Q: What is the starting design, and how does it sit on its target?
The target, a phosphopantetheine-binding protein from Xanthomonas sacchari: PANAVEQALLEIWTALLKREDLAVSDNFFQKGGHSLLATRLASQIRRRFEVDFTLKSLFELPSIEEQACMIAITKEPGKQLATEQENTMEEFDV
The starting design, an 83-residue minibinder: MSKEEIEEILEESMELLREFIEEVEDELSERDLEEVEAAEDRAKRPSSAVRDADDGEVEELLEEVEEAFDAIIKILMEALKRR

Modelled complex:
Amino acid sequence: PANAVEQALLEIWTALLKREDLAVSDNFFQKGGHSLLATRLASQIRRRFEVDFTLKSLFELPSIEEQACMIAITKEPGKQLATEQENTMEEFDV
Amino acid sequence: MSKEEIEEILEESMELLREFIEEVEDELSERDLEEVEAAEDRAKRPSSAVRDADDGEVEELLEEVEEAFDAIIKILMEALKRR
């Protein structure tokens, strides 16, 4: 894990999935996750990080890397606007 | 896992599912809403029946809940992807 958020997520995933062979790029639903476990994961993220992490976000962001990024953005919403501007300028060759 | 733990997990799961439904319901057709509500009702009955169920019945009840959740989530995710 690259940061403290990813490390905390790895601990939560390990406890829920009962597996120790998880990487931050793994897909929750390919490693034993299902709809009921997904609701438990979202609930623990909300408690652990004190953010409004939704079940929708979990299904859209099935990896620890993606979830950690969303959690960081939720705590600092102004940074999302800067990221969108950089992506648009970098991807247009026109 | 005890029947009491299963009931608590199902209650928390139903609450989070309800939040997801409320987040998306304005984007659903009337038919999708009816299907979501029917599936939600299908999940509620097994959840309340767990305490009185035999061990084999508990497994069947959980399968019903999971199928209902999968059906609901599929509808919600399809609506979101239509953007």

A: The structures and outcomes here all come from a predictive model, not measurement, so real binding may differ.

The binder lays its first and third helices across a mostly helical site. From helix 1, Ile9, Leu10, Leu16 and Phe20 make nonpolar contacts, Ser13 hydrogen-bonds to target Thr39, and Glu12, Glu19 and Glu23 form salt bridges with target Arg47, Arg46 and Lys56, respectively. From helix 3, Val65 and Phe69 meet target Leu36, Asp70 hydrogen-bonds to target Ser35, and Ile73 and Met77 rest against target Phe59.

Q: What does E66A do?

A: It is predicted to be neutral, so the starting design remains the running best. Glu66, on binder helix 3, lies against the target's loop residue His34, and alanine keeps that contact. The carboxylate seems to add little in this setting.

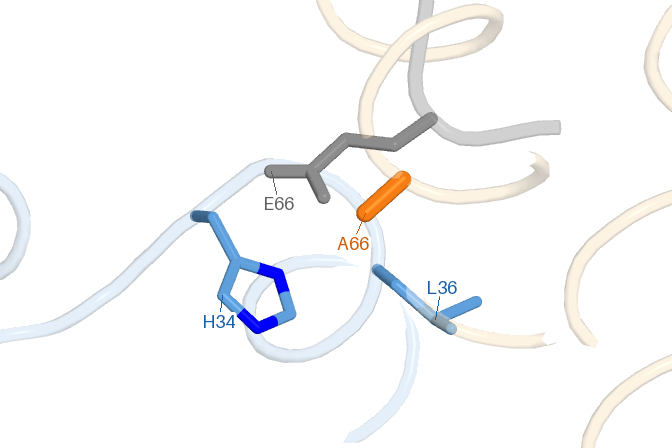
E66A beside target His34 and Leu36, with the old side chain gray, the new one orange and target residues blue. In every panel, a dashed line is a polar contact in that particular model; the discussion ignores those that don't recur across predictions.

Q: What about L17M?

A: The modelled interaction gets stronger, and this becomes the running best. Leu17, on binder helix 1, only grazes target Leu55, whereas methionine settles against it. Its longer, flexible chain probably closes a gap between two nonpolar surfaces.

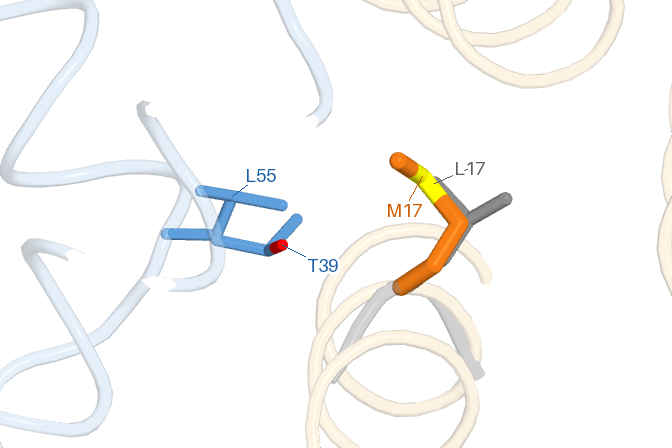
L17M with target Thr39 and Leu55.

Q: How does I73A fare?

A: The calculation favors it, and it joins Met17 in the running best. Both isoleucine and alanine touch target Phe59 from helix 3. Elsewhere, binder Asp70 gains a hydrogen bond to the backbone of target Ser35, while binder Leu16 loses contact with target Ala42. A smaller side chain may let helix 3 seat more comfortably.

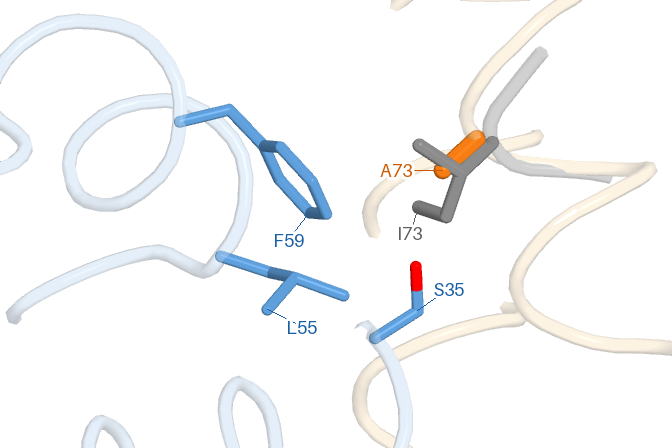
I73A with target Ser35, Leu55 and Phe59.

Q: And V65I?

A: The modelled interaction is about unchanged, and Val65 stays. Either side chain reaches from helix 3 to target Leu36, so the extra carbon finds no new partner.

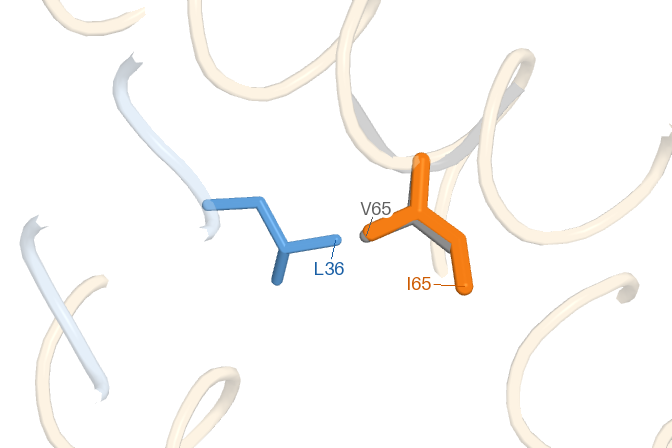
V65I near target Leu36, with the old binder superposed on the new pose.

Q: What happens with I9V?

A: This edit is predicted to be neutral and is not kept. Ile9, on helix 1, leans against target Arg40, whose side chain has a nonpolar stem. Valine makes the same contact and apparently covers enough of it.

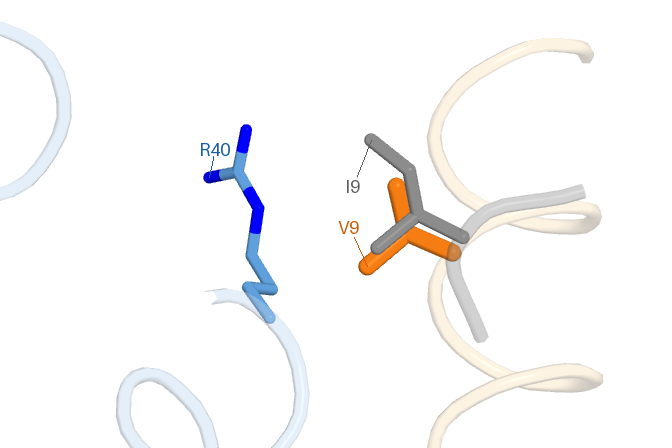
I9V beside target Arg40.

Q: What comes of L16I?

A: This design is expected to be a stronger binder and takes over as the running best. Leu16, in helix 1, contacts target Thr39 and Ser43. Isoleucine holds both and adds target Leu55. The two residues are the same size, so the gain likely comes from shape, with branching nearer the backbone placing nonpolar bulk toward Leu55.

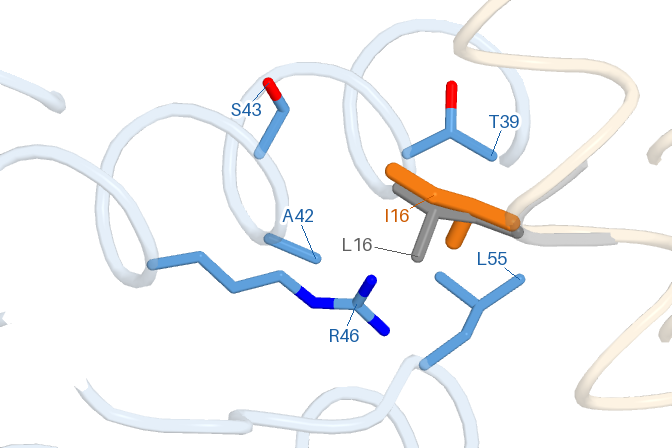
L16I among target Thr39, Ala42, Ser43, Arg46 and Leu55.

Q: And I16M at the same position?

A: The modelled interaction gets weaker, so Ile16 stays. Methionine keeps target Thr39 and Ser43 and reaches Ala42 and Arg46, but gives up Leu55. Of the three residues tried here, only isoleucine contacts Leu55, which suggests that this partner matters more than touching a wider area.

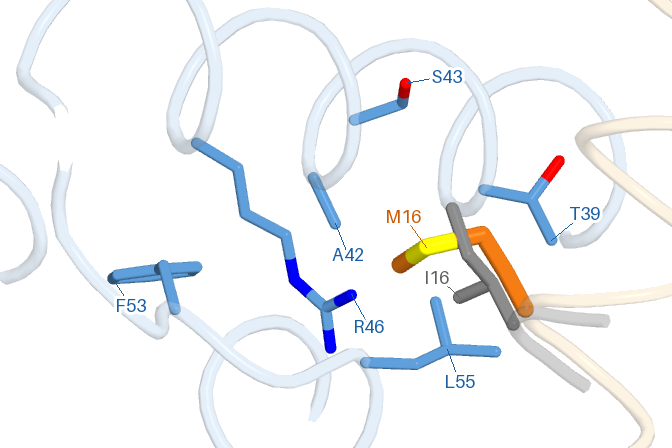
I16M among target Thr39, Ala42, Ser43, Arg46, Phe53 and Leu55.

Q: What does M17K do?

A: It is predicted to be strongly deleterious, and Met17 is retained. Lysine still lies against target Leu55, while binder Phe69 loses contact with target Thr39 and gains a backbone hydrogen bond with target Ser35. Lysine resembles methionine in reach, but it brings a charge to a nonpolar patch, where shedding water is probably costly.

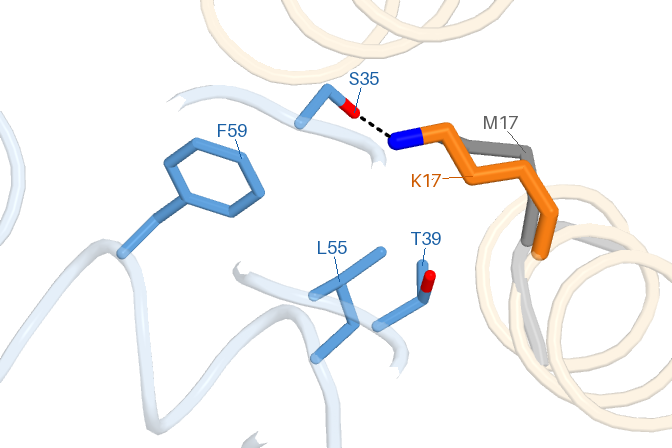
M17K with target Ser35, Thr39, Leu55 and Phe59.

Q: How about A73S?

A: The calculation has no clear preference, and the running best keeps alanine. Serine preserves the contact with target Phe59 and adds a hydrogen bond to target Ser35, which may only repay the hydroxyl's lost bonds to water. With alanine ahead of isoleucine and level with serine, smallness appears to be what counts.

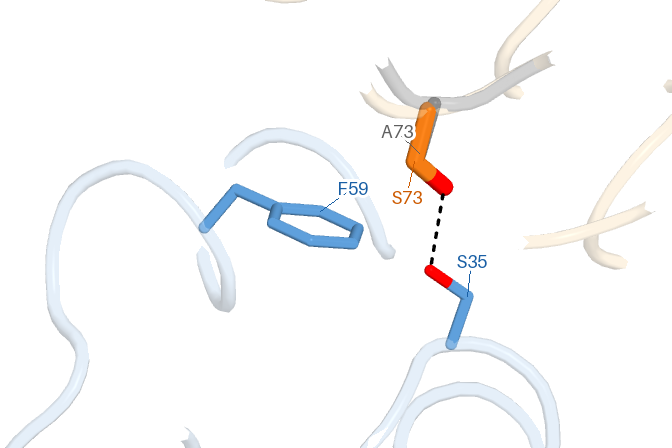
A73S with target Ser35 and Phe59.

Q: What is the effect of I9Y?

A: This design is expected to be a weaker binder and is set aside. Tyrosine touches target Arg40, as isoleucine does, and also reaches target Leu36. The contacts alone do not explain the decline, though the ring may be too bulky for a spot that isoleucine and valine serve equally well.

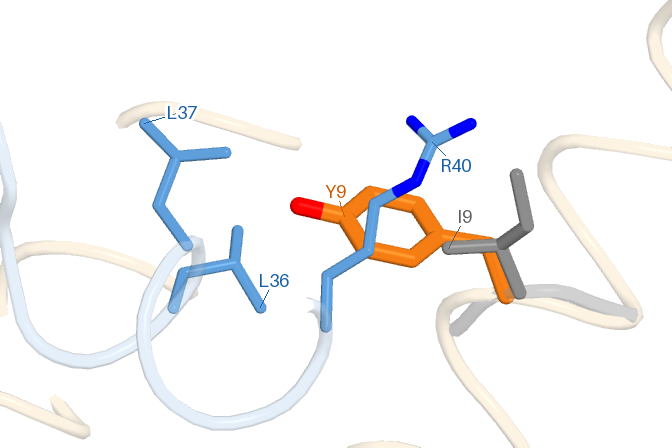
I9Y near target Leu36, Leu37 and Arg40.

Q: And L33A?

A: It is predicted to be neutral, leaving the running best unchanged. Position 33 is on binder helix 2, and neither residue makes lasting contact with the target. A hydrogen bond that binder Glu66 forms with target His34 in the running best disappears, at no evident cost.

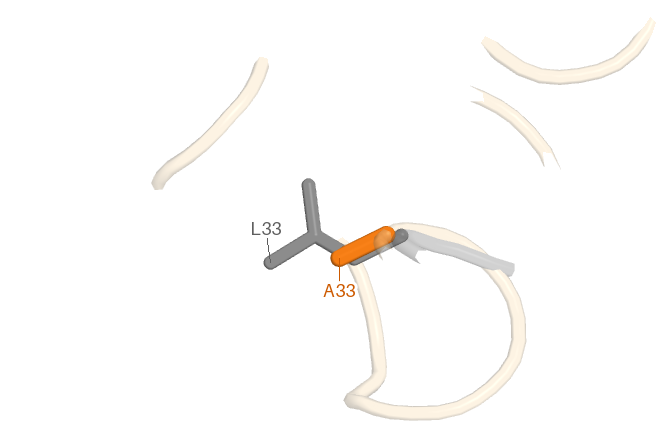
L33A, with no target residue near enough to be drawn.

Q: What follows from E19V?

A: The modelled interaction gets much weaker, and Glu19 stays. This helix 1 glutamate forms a salt bridge with target Arg46, despite sitting near the like-charged target Asp52. Valine has no charge and only brushes Arg46.

Other contacts shift too. Binder Met17 and Phe20 pick up target Thr39, and Phe20 also meets Thr54, but binder Leu10, Ser13 and Ile16 lose their packing with target Leu36, Thr39 and Leu55, respectively. The salt bridge may therefore help position the whole helix.

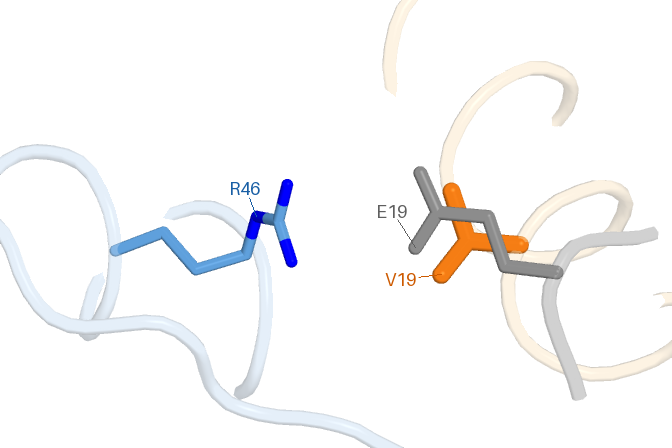
E19V beside target Arg46.

Q: What about L10G?

A: It is disfavored by the calculation and is not carried forward. Leu10, on helix 1, makes a nonpolar contact with target Leu36, and glycine has no side chain to replace it. Glycine also tends to destabilize helices, which could add to the loss.

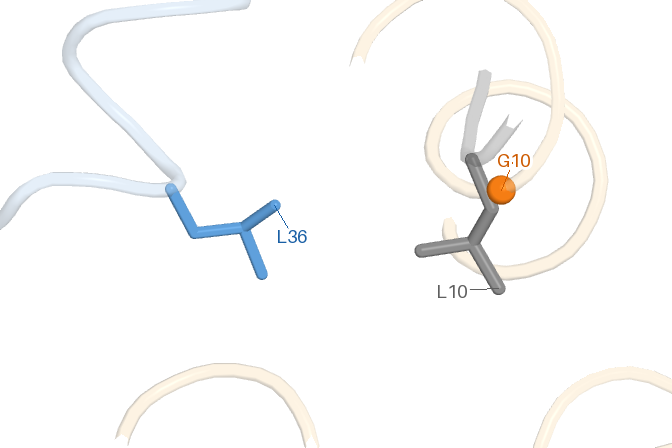
L10G near target Leu36.

Q: How does E66G turn out?

A: The edit is predicted to be neutral and is not adopted. In the running best, Glu66 hydrogen-bonds to target His34 and lies against both His34 and Leu36. Glycine retains only a faint touch on Leu36. Giving up so much without penalty suggests that the glutamate costs about as much as it contributes.

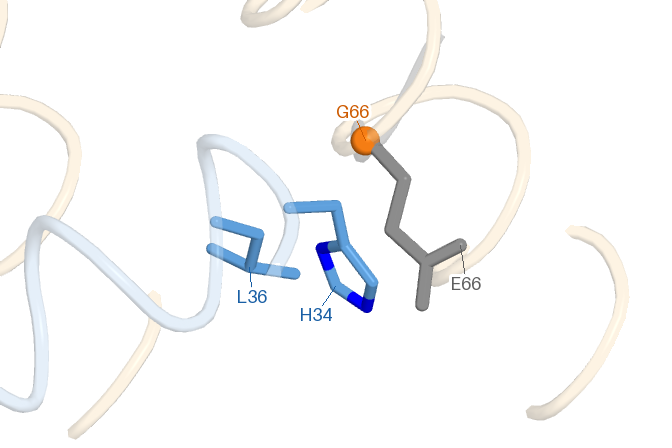
E66G with target His34 and Leu36.

Q: What does E66A do in the current running best?

A: Here it is predicted to be beneficial, and it becomes the new running best. Alanine gives up the hydrogen bond to target His34 but stays against His34 and Leu36. It plausibly sheds the cost of a partly buried charge while keeping the packing and helix stability that glycine lacks.

The same edit is neutral in the starting design, which lacks L17M, I73A and L16I. Its value thus seems to depend on its surroundings, though none of those edits can be singled out.

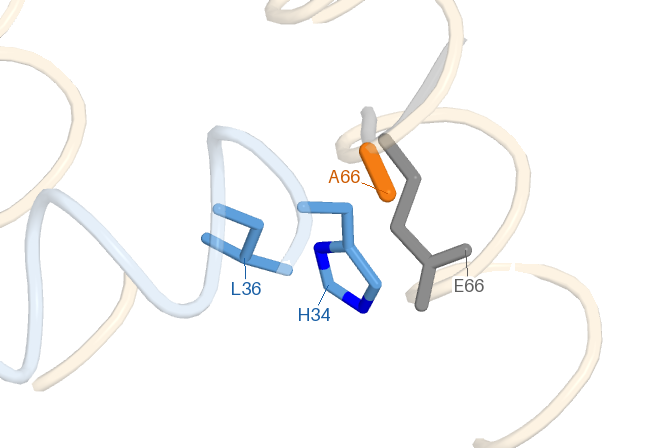
E66A with target His34 and Leu36.

Q: What happens with E23R?

A: This design is expected to be a far weaker binder and is dropped. Glu23, on helix 1, lies along target Lys56 and forms a salt bridge with it. With arginine, the model finds no reliable placement for the binder, so the new contacts are unknown. Replacing attraction with repulsion between positive charges is a likely cause.

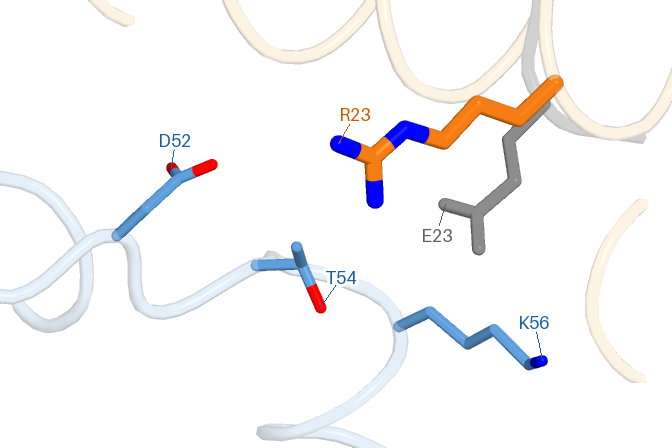
E23R near target Asp52, Thr54 and Lys56, with the variant superposed on the earlier design's pose.

Q: Which design is best overall?

A: The one carrying L16I, L17M, E66A and I73A. It is expected to be a much stronger binder than the starting design, and its interface is predicted with confidence.
Its sequence: MSKEEIEEILEESMEIMREFIEEVEDELSERDLEEVEAAEDRAKRPSSAVRDADDGEVEELLEEVAEAFDAIAKILMEALKRR

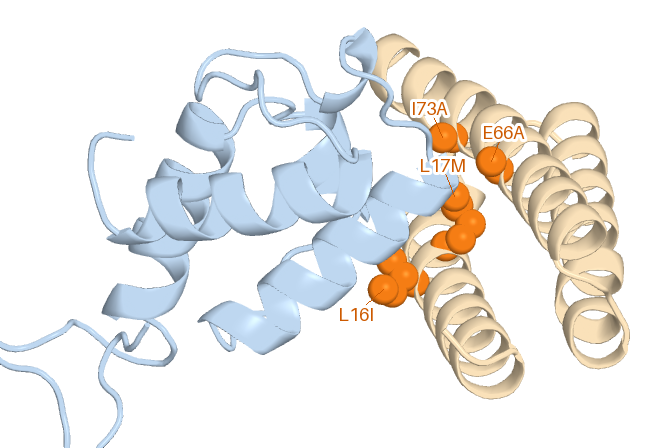
The whole final complex, with the target pale blue, the binder pale orange and the side chains that differ from the start as orange spheres.

Q: What does this target want from a binder?

A: The predictions favor a well-fitted nonpolar center bordered by acidic residues. Target Leu55 is best met by isoleucine at binder position 16 and methionine at 17, alongside Phe20. Target Leu36 is covered by binder Leu10, Val65 and Phe69. Small residues suit helix 3 at two places: alanine at 66, by target His34, and alanine or serine at 73, by target Phe59. Isoleucine and valine do equally well at binder positions 9 and 65.

Glutamates at binder positions 19 and 23 should stay paired with target Arg46 and Lys56, since replacing either brings a large predicted loss. Binder Glu12, Ser13 and Asp70 also make polar contacts, but their importance is untested, as is that of Phe20 and Phe69.

The calculation disfavors a charge at binder position 17, a positive residue at 23, loss of the acid at 19, methionine at 16, tyrosine at 9, glycine at 10 and the bulk of isoleucine at 73.